A nanobody against a bacterial HNH nuclease domain

A phenylalanine at the end of a helix marked this site on a bacterial HNH nuclease domain-containing protein. Beside it lay a glycine-rich loop and a second loop rich in charged residues. All structures and outcomes here were computed, and none was measured.

Target sequence: MAVSTETRAIVRVAFGGRCGYCGVSETSVGGELEVDHFHPLAAGGSDDIENLVYACTACNRFKGDYAPAHDAPESLRLLRPQRDDFGAHVEETVHGRLIGLTPRGWFHIQRLHLNRP

Starting nanobody, numbered sequentially along the chain: QVQLQQSGGGLVQAGGSLRLSCAASGRTFSSRAMGWFRQAPGKEREFVGGIAPDADFITYADSVRGRFTISRDDAKATVYLQMNSLKPEDTAVYYCATASYLILLLSGKGAAIWGQGTQVTVSS

Here is the predicted structure of the unmutated complex.
């Protein structure tokens, strides 16, 4: 079910027009991004704002319907913008590549292919 | 590691103005959301307002809308809270906070980075 125009506008503001997974600006991609369910609808996710992420097409595509097993270790869980501070887990080097500061940060980078060639 | 240093508090008479500053250290200030919170004695900490990174996305609590203004200066890695038309009810310890996204500050459940707090006292 598609989220309402009103909900989309709220999500866009809450993410400052940036992708919640990689940080790319909507200005850089030339248009508004998408609204993604962090916990996919197929896996029982909700339309509550705490489950919605403003996300670029690439991150959405790589993420797909990924939902780790209930008992999966933390190192297999994507960063959640509503709970996890991206900067505590990921850092950009002076060469423009991302590195993980934690196992979850590395998983997030690798699972979503954030260091794309 | 982002660290926040607050300044600018103090005592002011009702109807007056005060500007709070929150300076960040670290390389990534321009990519972070910044927020202001306050806590009066015996009360829970409450959201005052927030500003997203690199954008004109700003939000305020209803109690301060029209009287308080948030701005940021990325060159100085500093966020400001301009408080006008101050009332005794604005008396509180004011905290700045930062997170990668404004949503984390708004959630109230996330691991944000906090400044040390600045006392603001508004006398009648």
């Amino acid at each position: 079910m598609a989220v309402s125009t009103e909900t989309r506008a709220i999500v866009r503001v809450a993410f400052g027009g940036r992708c919640g997974y990689c940080g790319v600006s909507e200005t850089s991609v030339g248009g508004e991004l998408e609204v993604d369910h962090f916990h996919p609808l197929a896996a029982g996710g909700s339309d509550d704002i705490e489950n919605l992420v403003y996300a670029c097409t690439a991150c959405n595509r790589f993420k797909g319907d990924y939902a780790p097993a209930h008992d999966a270790p933390e190192s297999l869980r994507l960063l959640r913008p509503q709970r996890d501070d991206f900067g505590a887990h990921v850092e950009e080097t002076v060469h423009g590549r991302l590195i993980g500061l934690t196992p979850r940060g590395w998983f997030h980078i690798q699972r979503l292919h954030l260091n794309r060639p | 590691q982002v660290q926040l240093q607050q300044s600018g508090g103090g005592l002011v008479q009702a109807g007056g103005s005060l500007r709070l500053s929150c300076a960040a250290s670290g390389r990534t200030f321009s990519s972070r959301a910044m927020g202001w919170f306050r806590q009066a004695p015996g009360k829970e900490r409450e959201f005052v307002g927030g500003i997203a990174p690199d954008a004109d996305f700003i939000t305020y609590a209803d109690s301060v809308r029209g009287r308080f203004t948030i701005s940021r200066d990325d060159a100085k890695a500093t966020v400001y809270l301009q408080m006008n038309s101050l009332k005794p009810e604005d008396t509180a310890v004011y905290y700045c906070a930062t997170a990668s996204y404004l949503i984390l500050l708004l959630s109230g459940k996330g691991a944000a980075i906090w400044g040390q707090g600045t006392q603001v006292t508004v006398s009648s």

The nanobody's CDR3 ran past that phenylalanine, Phe15, and along target residues Pro81 to Gly87, while CDR1 and CDR2 supplied flanking contacts. Each design made two replacements in the parent, the best nanobody up to that point.

In I103R/K109Q, binder Ile103 had shared a backbone hydrogen bond with target Ala14 and packed against Ala14, Phe15, Pro81 and Gln82. Binder Lys109 had rested on the like-charged target Arg83. The design came out far behind in the prediction, without a reliable pose. Charge probably suited the largely nonpolar patch around Phe15 poorly, though either replacement could have been responsible.

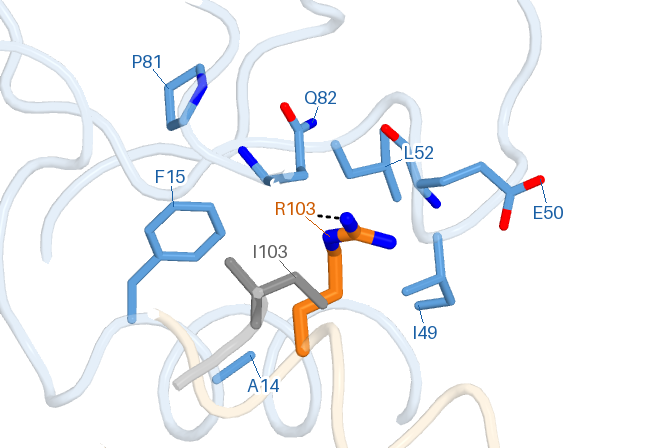
I103R near target Ala14, Phe15, Pro81 and Gln82, with the old side chain gray, the new one orange and target residues blue. The close-ups each come from a single predicted structure, whose polar contacts are dashed; the text goes by what most predictions agree on, which may be fewer bonds.

S100Y/L104D replaced binder Ser100, which hydrogen-bonded to target Asp85, Phe86 and Gly87, and Leu104, which lay against target Arg83 to Asp85. The prediction put it far behind, and its placement was uncertain. Tyrosine may have been too bulky, and the new aspartate risked repulsion from the target's two.

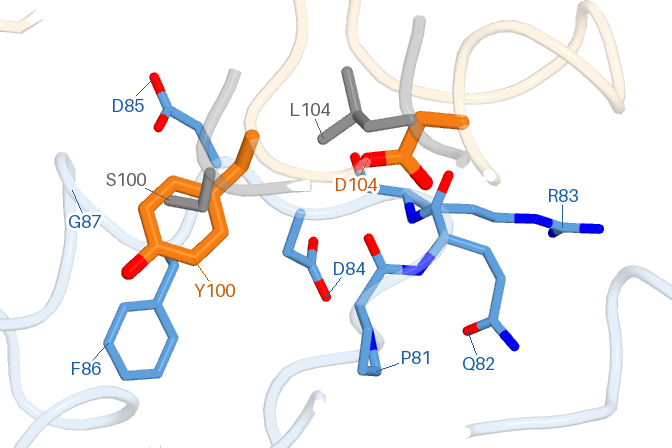
S100Y/L104D beside target Pro81 to Gly87.

Before S107I/A112L, binder Ser107 hydrogen-bonded to the backbone of target Gln82, and Ala112 had no lasting contact. This design came out ahead in the prediction and became the parent. Ile107 packed against target Glu50 and Gln82, while Leu112 remained free. Binder Leu106 also reached target Ala14, and Lys109 moved away from target Arg83. Added packing plausibly outweighed the lost hydrogen bond, since even polar side chains offer carbon surfaces to lean on.

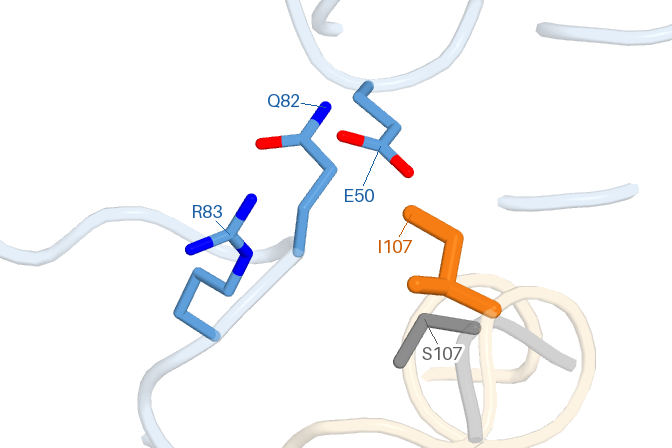
S107I with target Glu50, Gln82 and Arg83.

F57R/L106I changed binder Phe57, which covered target Arg12, Val13, Gly16 and Gly17, and Leu106, which touched target Ala14. It fell far behind in the prediction, with no dependable pose. Glycines leave backbone exposed for a flat ring to cover, whereas arginine would have brought positive charge toward target Arg12.

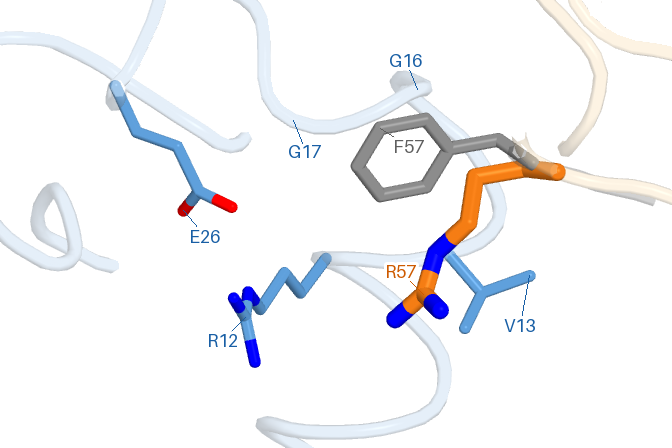
F57R by target Arg12, Val13, Gly16 and Gly17.

L104F/I107N altered binder Leu104, now against target Gln82 to Asp84, and Ile107, against target Glu50 and Gln82. The pair came out far behind in the prediction and could not be placed reliably. A ring may have crowded the target loop, while asparagine offered less nonpolar surface.

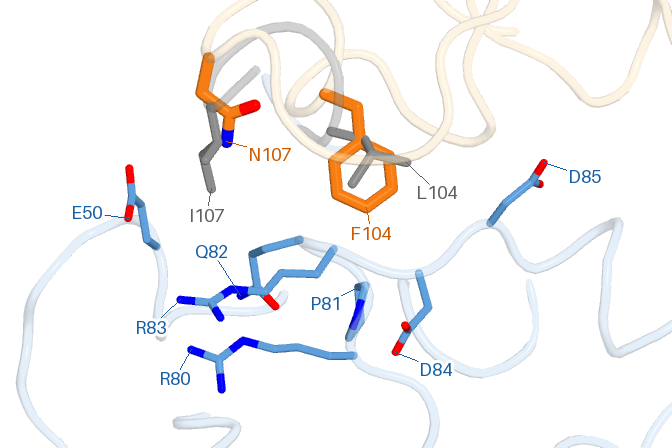
L104F/I107N alongside target Glu50 and Arg80 to Asp85.

R32N/Y101R removed binder Arg32, salt-bridged to target Asp85, and Tyr101, which packed on target Phe15, Cys19, Gly20 and Phe86 and hydrogen-bonded to Cys19's backbone. In the prediction it finished far behind. The pose shifted, Asn32 held no contact, and Arg101 only grazed the target. Binder Arg27 lost its salt bridge to target Glu91, and Ser100 lost hydrogen bonds. Giving up both a charge pair and an aromatic anchor probably loosened the surrounding interface.

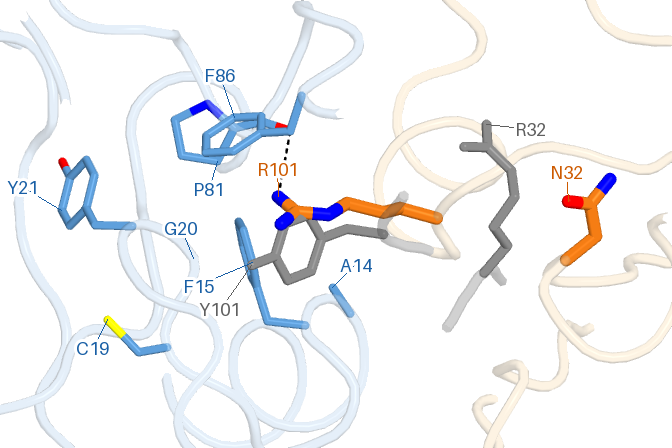
R32N/Y101R, with target Phe15, Cys19, Gly20, Pro81 and Phe86.

F57Q/K109Y exchanged binder Phe57, on target Arg12, Val13, Gly16 and Gly17, and Lys109, which now just brushed target Glu50. This design also came out far behind in the prediction, lacking a trustworthy pose. Glutamine is neutral, so losing the ring may have mattered even without repulsion, although Tyr109 could have contributed.

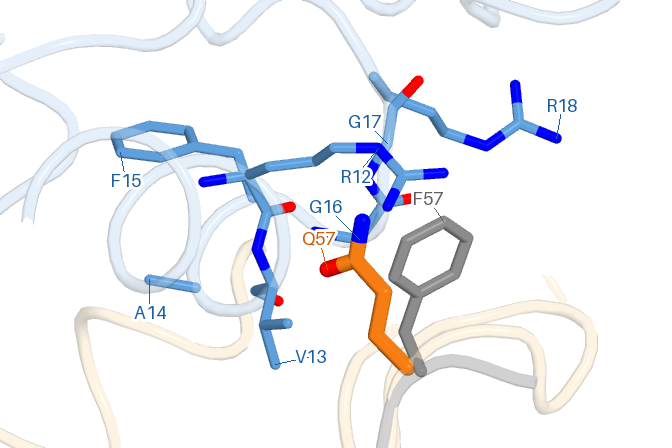
F57Q laid onto the parent's pose, near target Arg12 to Arg18.

With R32Y/L104F, the binder gave up Arg32's salt bridge to target Asp85 and Leu104's packing on target Gln82 to Asp84. The prediction left it far behind, with no clear placement. Tyrosine could not supply the missing charge, and Phe104 may again have been too large.

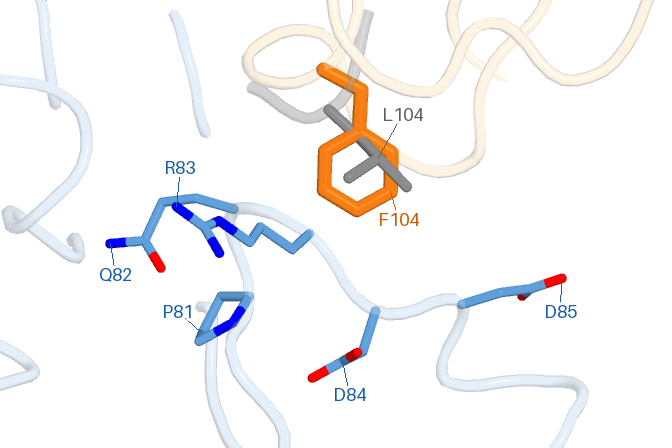
L104F next to target Pro81 to Asp85.

R27K/L102W concerned binder Arg27, paired with target Glu91, and Leu102, which packed on target Ala14 and hydrogen-bonded to it backbone to backbone. It landed far behind in the prediction, its pose unresolved. Lysine preserved the charge, making tryptophan's bulk beside a close backbone pairing the likelier, though unproven, cause.

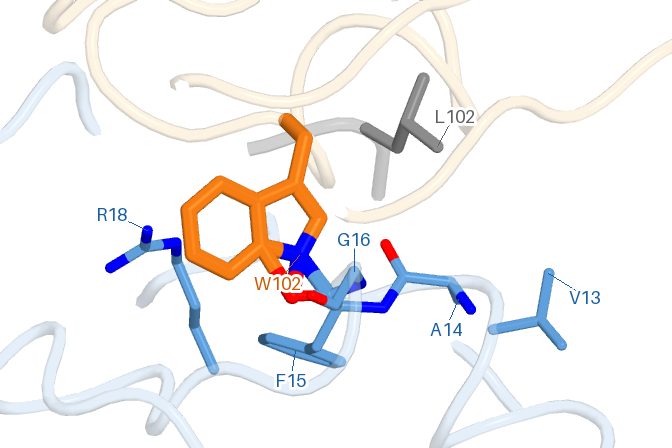
L102W near target Val13 to Gly16 and Arg18.

In I58T/L106I, binder Ile58 had no persistent contact, and Leu106 touched target Ala14. The prediction placed this design ahead, making it the parent. Thr58 grazed target Val13, and Ile106 kept the Ala14 contact, changes too small to explain the gain. Because L106I was tolerated here, F57R looked the likelier cause of their earlier joint setback.

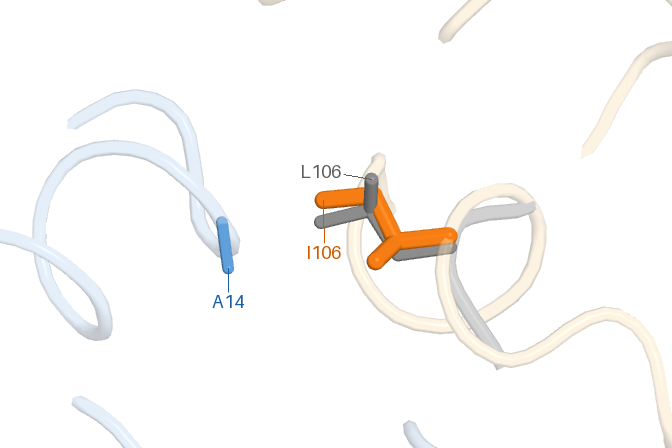
L106I beside target Ala14.

A99H/S100M enlarged binder Ala99, which skimmed target Asp85, and Ser100, which hydrogen-bonded to Asp85 and packed on target Phe86. It came out far behind in the prediction, and no pose was convincing. As with Tyr100, there may have been too little room for a larger side chain.

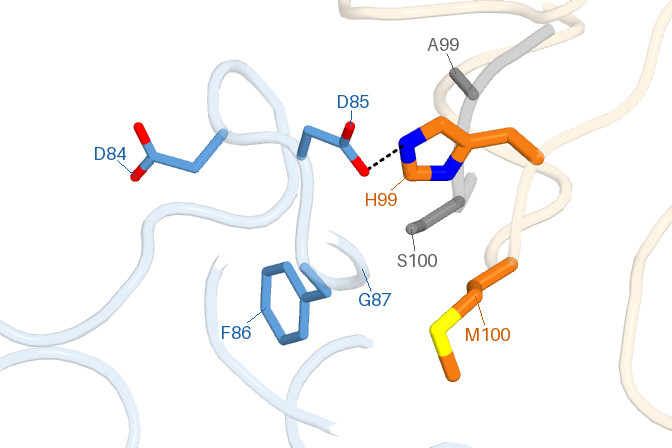
A99H/S100M by target Asp84 to Gly87.

R32L/F57L put leucines in place of binder Arg32, the partner of target Asp85, and Phe57, which covered target Arg12, Val13, Gly16 and Gly17. The result was far behind in the prediction, without a credible pose. Leucine presumably replaced neither the charge nor the flat face, but the two effects could not be separated.

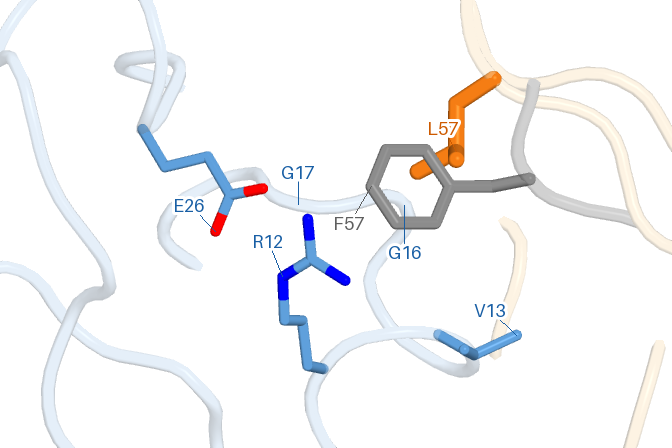
F57L with target Arg12, Val13, Gly16 and Gly17.

A55P/L104G changed binder Ala55, which had no steady contact, and Leu104, then against target Gln82, Arg83 and Asp85. This design came out ahead in the prediction and was carried forward. Pro55 stayed clear of the target, and Gly104 lightly touched target Pro81 and Gln82. Binder Ser100 lost its hydrogen bonds to target Asp85, but Tyr101 gained packing on target Pro81 and Ile103 on target Ile49. Removing a side chain perhaps let CDR3 settle closer, though proline may also have helped by stiffening CDR2.

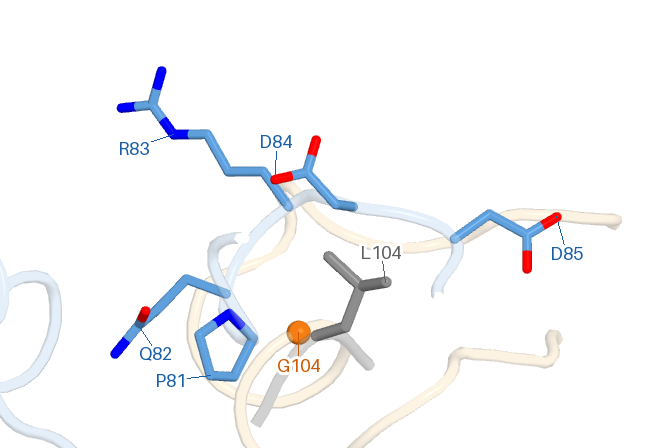
L104G alongside target Pro81 to Asp85.

I107W/G110L replaced binder Ile107, against target Glu50 and Gln82, and Gly110, whose backbone hydrogen-bonded to that of Gln82. The prediction set it far behind, with the pose in doubt. Added bulk at either position could have disrupted the close approach to target Gln82.

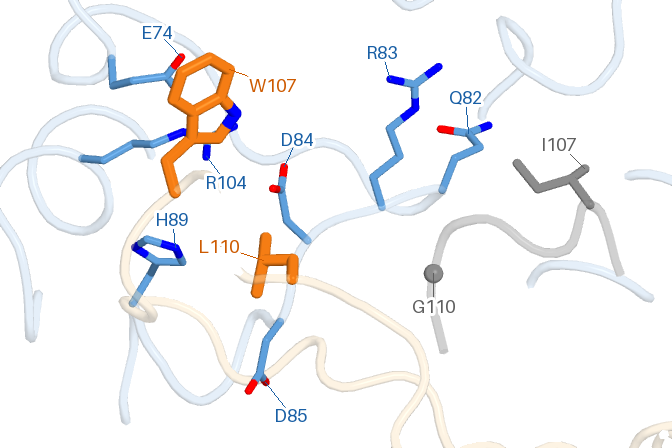
I107W/G110L laid onto the parent's pose, with target Gln82 to Asp85.

L102K/G110I altered binder Leu102 and Gly110, backbone partners of target Ala14 and Gln82 respectively. It came out far behind in the prediction. The nanobody adopted a different pose, with Lys102 making no stable contact and Ile110 packing on target Ile49. Both backbone pairings were gone, suggesting that the original fit depended on leucine's packing, glycine's compactness or both.

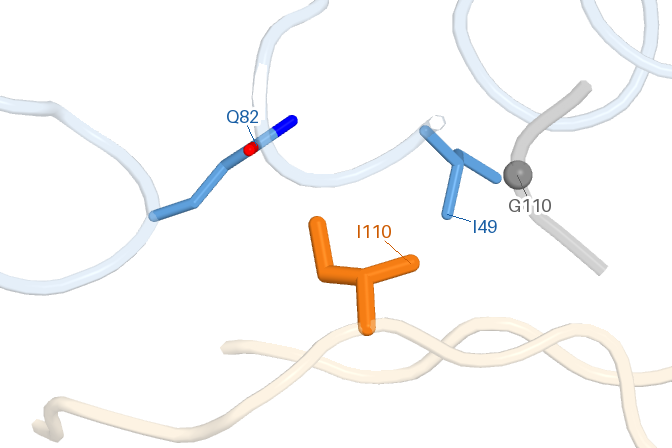
G110I near target Ile49 and Gln82, with the parent laid onto the new pose.

The best design combined A55P/I58T/L104G/L106I/S107I/A112L. It came out far ahead of the start in the prediction, with a confidently modelled interface. In it, binder Leu112 packed on target Asp85, and Lys109 formed a salt bridge with target Glu50 while again lying near Arg83.

Final sequence: QVQLQQSGGGLVQAGGSLRLSCAASGRTFSSRAMGWFRQAPGKEREFVGGIAPDPDFTTYADSVRGRFTISRDDAKATVYLQMNSLKPEDTAVYYCATASYLIGLIIGKGALIWGQGTQVTVSS

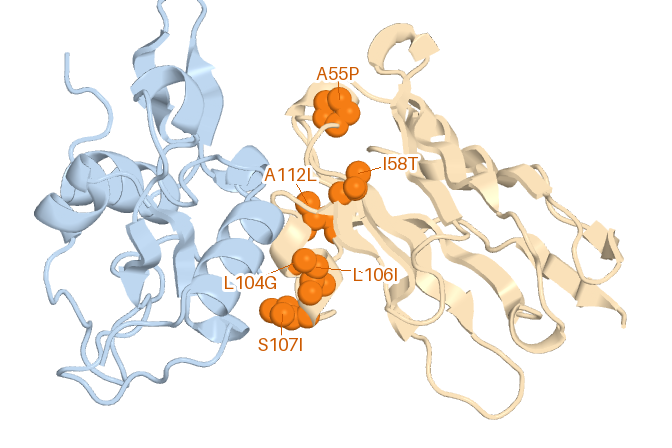
The final complex, with the target pale blue, the binder pale orange and side chains differing from the start as orange spheres.

The predictions favored a nonpolar CDR3 core around target Ala14 and Phe15: aromatic Tyr101, backbone-paired Leu102 and Ile103, and medium-sized aliphatic residues at binder positions 106 and 107. On the flanks they favored binder Phe57 over the target's glycine-rich loop and a positive Arg32 opposite target Asp85. Along target Pro81 to Phe86, they preferred small binder residues, namely Ser100, Gly104 and Gly110.

Because replacements came in pairs, these preferences remained inferences. The predictions argued against putting charge into the core, giving up the Phe57 ring or the Arg32 salt bridge, and adding bulk where the two backbones met.